# Nanobody mutations at a helical surface of a Desulfovibrio DUF4911 protein

The surface covered by the nanobody (VHH) was a largely helical patch on a DUF4911 domain-containing protein from Desulfovibrio. Two separate stretches of the target chain formed it, presenting aromatic and aliphatic side chains beside polar ones. All structures and binding outcomes described here came from a structure prediction model, and none was measured experimentally.

Target sequence: MPKAKSPATMPPSLRKRRKPAPALPQPYRSASLLVRIAPENTGLFRFLLEAYDHVAYFTVLEHKTALLRVIFSPHREDETRRALAQMAQSLPLAVEEWP

Starting nanobody sequence: ELQLVESGGGLVQAGGSLTVSCAASGFTFSRYIMGWSRQAPGKERELVAGIKSNGNTYYADTVKGRFTISRDNAKNTLYLQMNSLKPEDTAMYYCARLIVFSGSDDGRAYWGQGTQVTVSG

This is the structural model for those sequences.
Amino acid sequence: MPKAKSPATMPPSLRKRRKPAPALPQPYRSASLLVRIAPENTGLFRFLLEAYDHVAYFTVLEHKTALLRVIFSPHREDETRRALAQMAQSLPLAVEEWP
Amino acid sequence: ELQLVESGGGLVQAGGSLTVSCAASGFTFSRYIMGWSRQAPGKERELVAGIKSNGNTYYADTVKGRFTISRDNAKNTLYLQMNSLKPEDTAMYYCARLIVFSGSDDGRAYWGQGTQVTVSG
Repeated sequence: MPKAKSPATMPPSLRKRRKPAPALPQPYRSASLLVRIAPENTGLFRFLLEAYDHVAYFTVLEHKTALLRVIFSPHREDETRRALAQMAQSLPLAVEEWP
Repeated sequence: ELQLVESGGGLVQAGGSLTVSCAASGFTFSRYIMGWSRQAPGKERELVAGIKSNGNTYYADTVKGRFTISRDNAKNTLYLQMNSLKPEDTAMYYCARLIVFSGSDDGRAYWGQGTQVTVSG
């Protein structure tokens, strides 16, 4: 398999752009949930989740078991949980709390 | 009253083709993701195809390249064209309203009563 290098790393000045002592609010931290589905349903999960106006995205933590990390703004937790509950009507999925 | 009425099922030889249809009423069809599920005896229900209102589609790996989902929003009708049918495709096929849409509808998932497709040979 050919290995393409990732794009060049961000310049050091961009990675070190921290403002000393500003009065700005801290950025929001993301929140997460664990979701378990059958591995063959990962495409269906993506297909359905994309219909919810960018409420959340996900990464695959374990491909063989389709353990997913669903990631969202903490302010949209209730919306994300409702979306997952609605999706559960269309495919078997289990929601677990993020450790 | 919300209704999803499937039709077009029947007996077909392996390698053959069949189109099933679903007439929808009682909700704003054009605003929902629609799909086809199937259930064979002794098996769990499987969603084989889905279609968003904008035409984007999903297919299960078991049917990719053989099945084509389509919709006619003006006629409130959902279709599944099934080609190169195999005995493993034998199942009851259900029209499904899949995804919640916020607005005037209640946003729940619903399924019809199904139409039987039997593939022999």

Residues were numbered sequentially along each chain, not by an antibody scheme. In the starting model, binder I33, K52 and Y58 gathered around target F47, with K52 also forming a hydrogen bond to its backbone and a salt bridge to target E50. Binder Y58 and framework L47 lay against target L44. In CDR3, I99 rested on target L48 and Y52, and the A109 backbone hydrogen-bonded to target Q89. Each trial modified the best design so far, called the current lead.

## Trial 1: L98R

For L98R, predicted binding to the target was far lower. Binder L98, in CDR3, had only grazed target L48 and S90, yet with arginine the nanobody could not be placed with confidence. A long, charged side chain may have been hard to accommodate there, although no reliable pose was available to show this. The starting design remained the current lead.

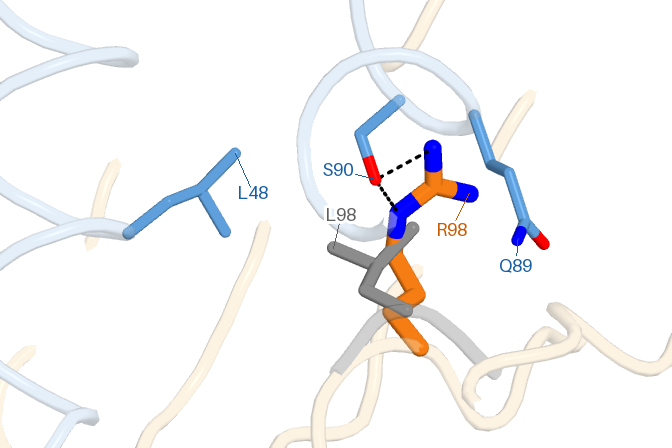
L98R near target L48, Q89 and S90, with the old side chain gray, the new one orange and target residues blue. Throughout, dashed lines are the polar contacts of just the one model drawn; the text counts only contacts that most of the models share.

## Trial 2: Y58W

Model output for Y58W indicated improved binding to the target. This CDR2 position lay against target G43, L44 and F47 both before and after the mutation. The larger indole ring probably covered the same patch more fully, since glycine leaves room for a flat ring to approach a helix. Y58W was carried forward.

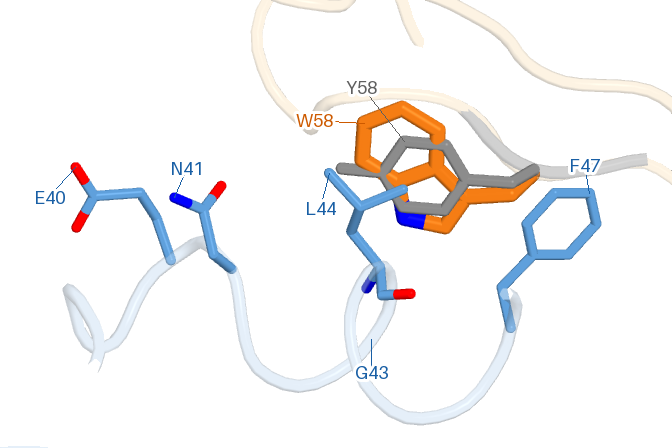
Y58W beside target E40, N41, G43, L44 and F47.

## Trial 3: G103P

Where G103P was made, the nanobody's predicted affinity was essentially preserved. Neither glycine nor proline at this CDR3 position kept a persistent contact with the target. Proline restricts the backbone, but that brought no evident benefit in this sequence, and the mutation was not adopted.

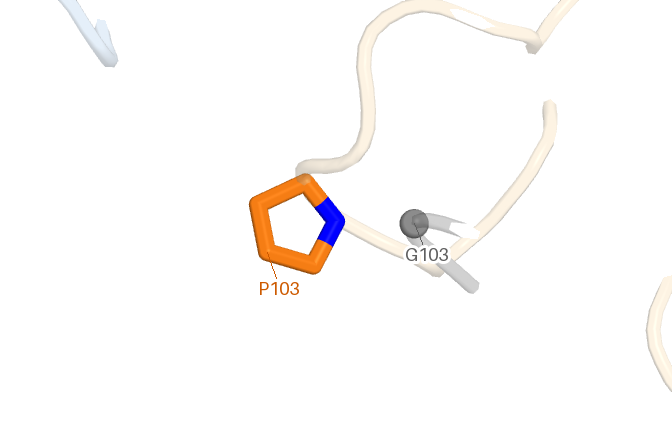
G103P, with the old binder laid onto the new pose and no target residue near enough to draw.

## Trial 4: G107V

Engineered into the current lead, G107V loosened predicted binding. Binder G107, in CDR3, had brushed target Q86 and Q89, whereas valine retained only a marginal contact with Q89. The pose shifted, and binder F101 came away from target A51. The added bulk seemed to displace the loop without supplying a useful interaction, and glycine was retained.

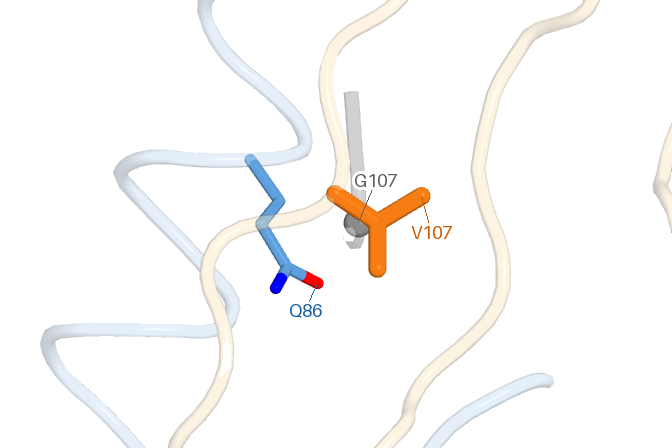
G107V next to target Q86.

## Trial 5: F101V/G107T

What F101V/G107T did to computed binding, relative to the current lead, was improve it. Binder F101 had rested on target A51, while V101 had no consistent partner. In place of the glancing contacts of glycine, binder T107 settled against target Q86 and made a backbone hydrogen bond to Q89.

Threonine resembles valine in shape, but its hydroxyl may better suit these glutamines. Neither CDR3 mutation was tested alone, so the gain belonged to the pair, and both were carried forward.

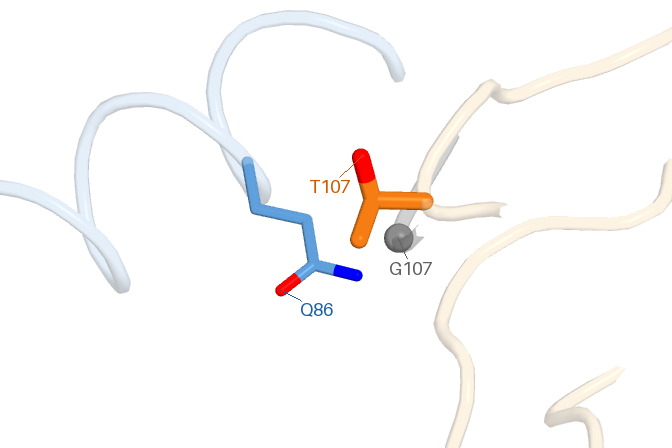
G107T next to target Q86.

## Trial 6: R108L

After R108L, the nanobody was predicted to hold the target far more loosely than the current lead did. Binder R108 had only skimmed target Q89. Leucine made no lasting contact, and the nanobody adopted a different pose. So faint a contact hardly explained the loss, and arginine may instead have supported the conformation of CDR3. R108 was kept.

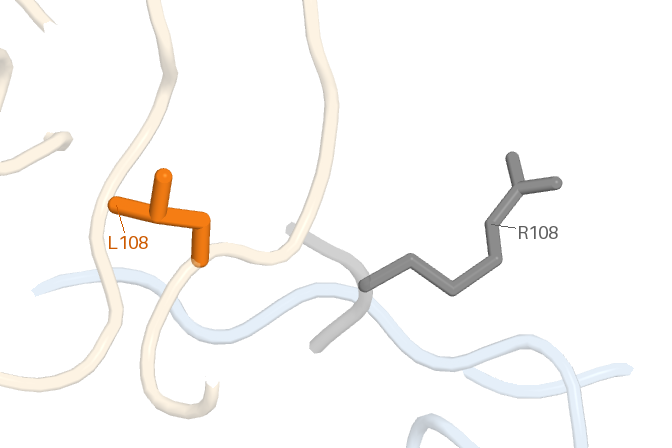
R108L, with the old binder superimposed on the new pose and no target residue within drawing range.

## Trial 7: I99R

For I99R, modelled binding was much lower. Binder I99 had lain against target L48 and Y52. Arginine stayed against Y52 and hydrogen-bonded to it and to target Q86, but the L48 contact disappeared, as did the backbone bond from binder T107 to target Q89. The new polar interactions apparently could not offset placing a charge in a partly hydrophobic site. The mutation was discarded.

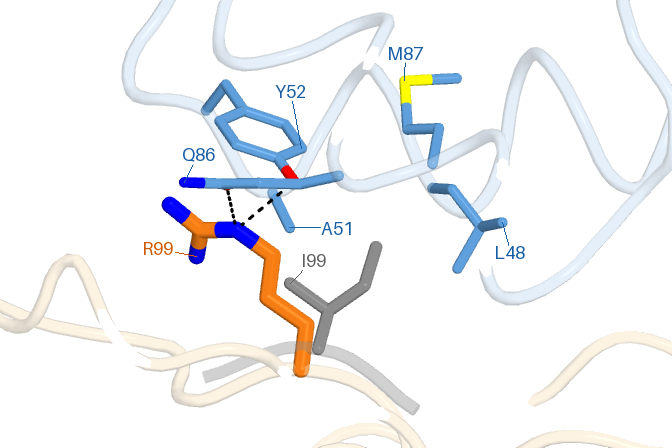
I99R among target L48, A51, Y52, Q86 and M87.

## Trial 8: W58I

Model output for W58I showed severely impaired binding. Isoleucine touched the same target residues as tryptophan, G43, L44 and F47, so the identity of the partners did not explain the result. A compact, branched side chain probably could not reproduce the broad face offered by tyrosine or tryptophan. W58 stayed.

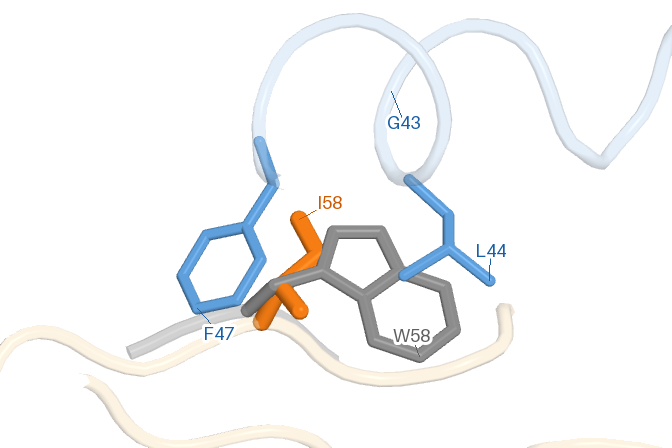
W58I against target G43, L44 and F47.

## Trial 9: I99L

Where I99L was made, computed affinity held roughly steady. Leucine maintained the contacts with target L48 and Y52 and also reached Q86. In this lead the site appeared to accept either aliphatic isomer, but the added contact gave no clear advantage, and I99 was retained.

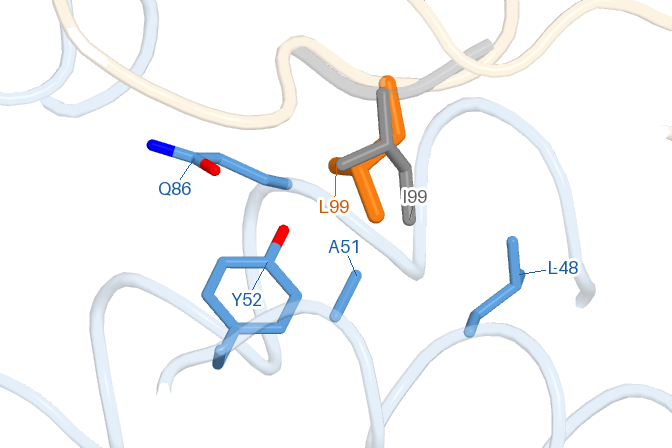
I99L near target L48, A51, Y52 and Q86, with the old binder laid onto the new pose.

## Trial 10: G103P

Engineered into the current lead, which now carried F101V/G107T, G103P tightened predicted binding. Position 103 still had no persistent target contact. Elsewhere in CDR3, however, I99 gained packing against target Q86 and M87, and the V100 backbone formed a hydrogen bond to target Q86.

Proline plausibly favored a loop shape that brought these residues onto the helix. Because the same mutation had been neutral in trial 3, its value appeared to depend on the surrounding loop sequence. G103P was carried forward.

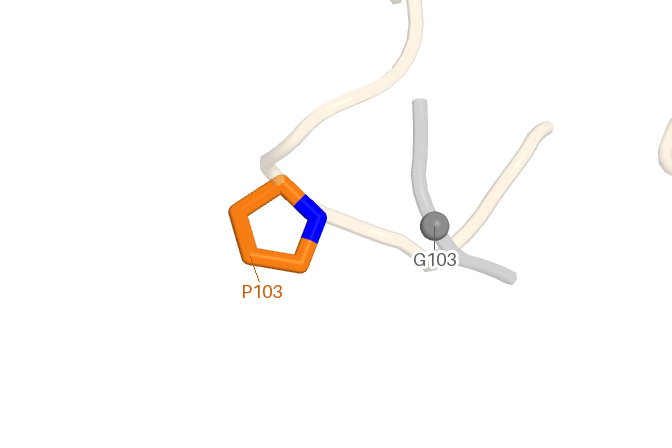
G103P, with the old binder overlaid on the new pose and no target residue close enough to show.

## Trial 11: I99L

What I99L did to predicted binding, relative to the lead containing P103, was reduce it sharply. Binder I99 now sat against target Y52, Q86 and M87, whereas leucine barely reached Y52. The backbone hydrogen bonds from binder V100 to target Q86 and from binder T107 to target Q89 were both lost. The loop now seemed to require the particular branching of isoleucine, although the exchange had been tolerated earlier. I99 stayed.

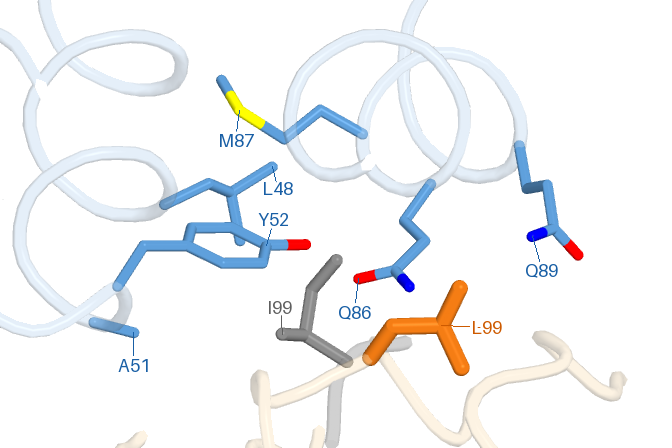
I99L among target L48, A51, Y52, Q86, M87 and Q89.

## Trial 12: A109S

After A109S, the nanobody was expected to hold the target more loosely than the current lead did. Serine at this CDR3 position preserved the backbone hydrogen bond to target Q89 but lost alanine's packing against that residue. A plain methyl group probably suited this close approach better than a hydroxyl needing water or a polar partner. Alanine was kept.

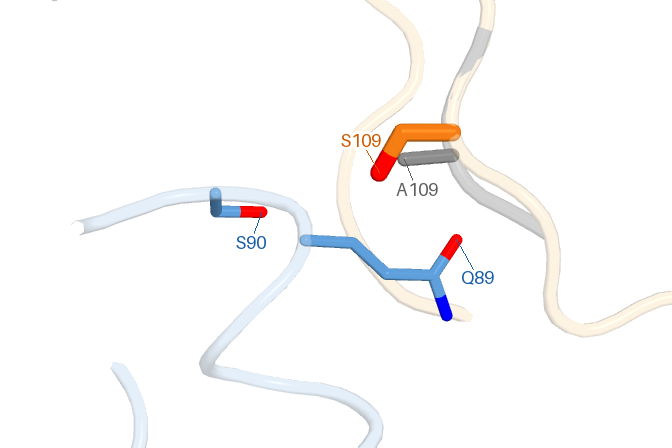
A109S beside target Q89 and S90.

## Trial 13: N56G/W58N

For N56G/W58N, both in CDR2, predicted binding was lower. Position 56 grazed target F47 before and after. Binder N58 lay against target G43 and F47 and hydrogen-bonded to the G43 backbone, but lacked tryptophan's contact with L44.

Elsewhere, binder L47 reached target L91, and binder D61 gained packing and a backbone-to-backbone hydrogen bond with target E40. Meanwhile, binder K52 lost its bond to the target F47 backbone, and binder I99 left target Q86 and M87. The gains apparently did not cover the losses, but this trial could not separate the two mutations. Neither was adopted.

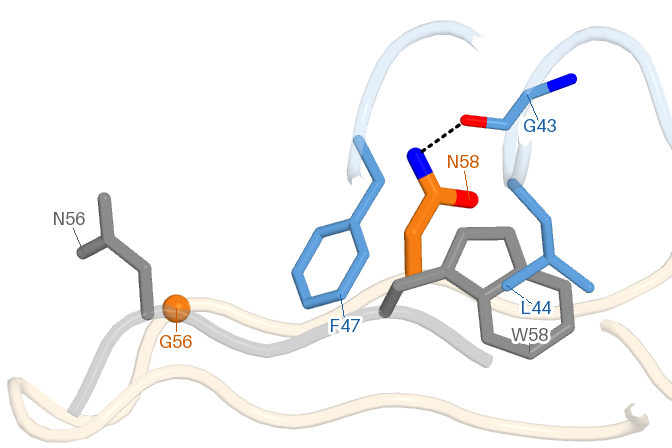
N56G/W58N near target G43, L44 and F47.

## Trial 14: D105S

Model output for D105S pointed to impaired binding. Neither residue at this CDR3 position engaged the target consistently. Binder I99 gained a contact with target L48, but binder V101, which in the current lead rested on target Y52, lost that contact. Aspartate may have acted indirectly by maintaining the loop's shape, and it was retained.

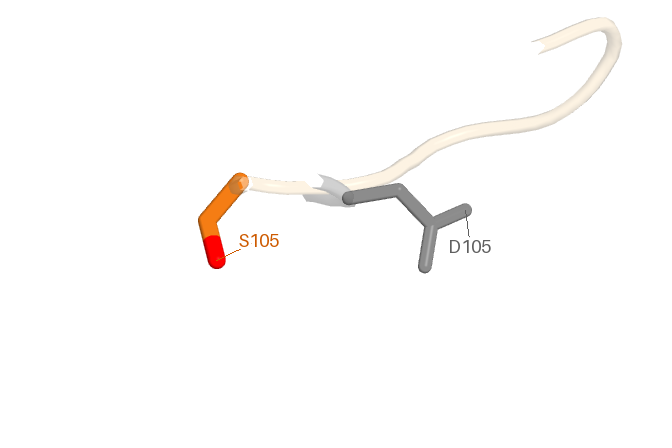
D105S, with no target residue near enough to draw.

## Trial 15: S102P

Where S102P was made, modelled affinity fell steeply. Position 102 had no stable target contact with either side chain. Binder P103 replaced V101 against target Y52, binder I99 exchanged target M87 for L48, and binder V100 lost its backbone bond to target Q86. A second consecutive proline probably forced CDR3 into a less suitable shape. S102 was kept.

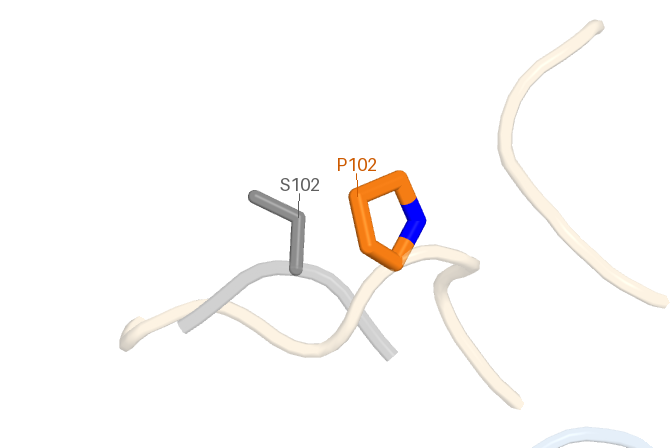
S102P, with no target residue within drawing range.

## Trial 16: N56G

Engineered alone into the current lead, N56G loosened computed binding. The faint contact with target F47 persisted, but binder K52 again lost its hydrogen bond to the F47 backbone. N56G was therefore sufficient for that loss, also seen in trial 13, perhaps because a more flexible CDR2 positioned the lysine less well. N56 stayed.

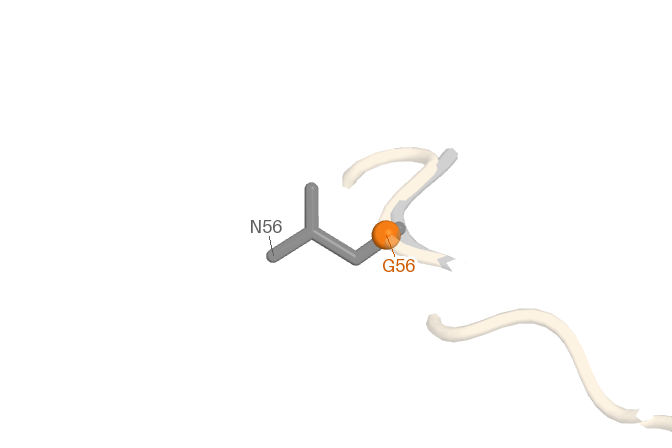
N56G, with no target residue close enough to show.

## Trial 17: T107Y

What T107Y did to predicted binding was reduce it greatly. Tyrosine still lay against target Q86, but threonine's backbone hydrogen bond to target Q89 was gone and the pose shifted. Binder V100 lost its bond to target Q86, and binder V101 left target Y52. The ring was probably too large for a position where the backbone approached the helix closely. T107 was retained.

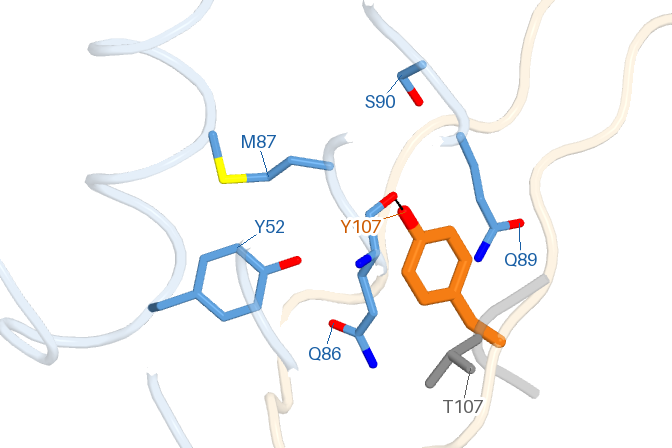
T107Y near target Y52, Q86, M87, Q89 and S90.

## Y58W/F101V/G103P/G107T and the target's preferences

The best design was the lead established in trial 10, carrying Y58W/F101V/G103P/G107T. It was predicted to bind far better than the starting nanobody, and its interface was modelled with confidence.

Final nanobody sequence: ELQLVESGGGLVQAGGSLTVSCAASGFTFSRYIMGWSRQAPGKERELVAGIKSNGNTWYADTVKGRFTISRDNAKNTLYLQMNSLKPEDTAMYYCARLIVVSPSDDTRAYWGQGTQVTVSG

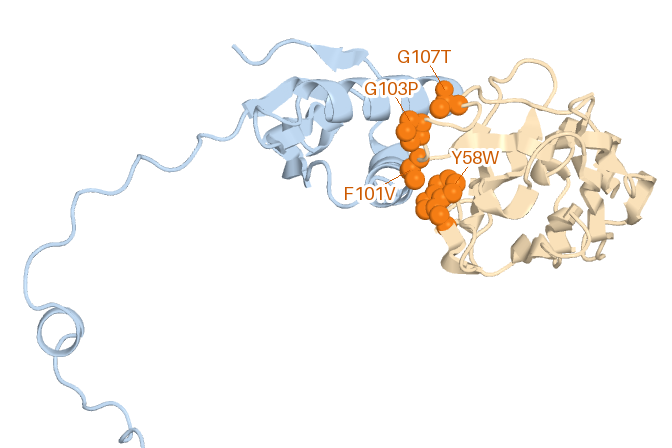
The whole final complex, with the target pale blue, the binder pale orange and side chains that differ from the start as orange spheres.

Around target L44 and F47, the predictions favored a broad aromatic side chain at binder position 58, with tryptophan the best of those tried. Binder I33 and L47 supplied further hydrophobic packing, while K52, apparently supported by N56, hydrogen-bonded to the target backbone.

Across target Y52, Q86 and M87, the predictions favored isoleucine at binder position 99, with V101 covering target A51 and Y52 and framework W111 resting on target S90. Target Q86 and Q89 were engaged through the backbone of binder V100, T107 and A109. That arrangement was best served by threonine at 107, introduced together with V101, by alanine at 109 and, once that pair was present, by proline at 103.

The predictions disfavored arginine at binder positions 98 and 99, loss of the ring at 58, glycine at 56, and valine or tyrosine at 107 in the leads tested. They also favored keeping S102, D105 and R108, which had little or no target contact but probably helped CDR3 present its backbone to the helix.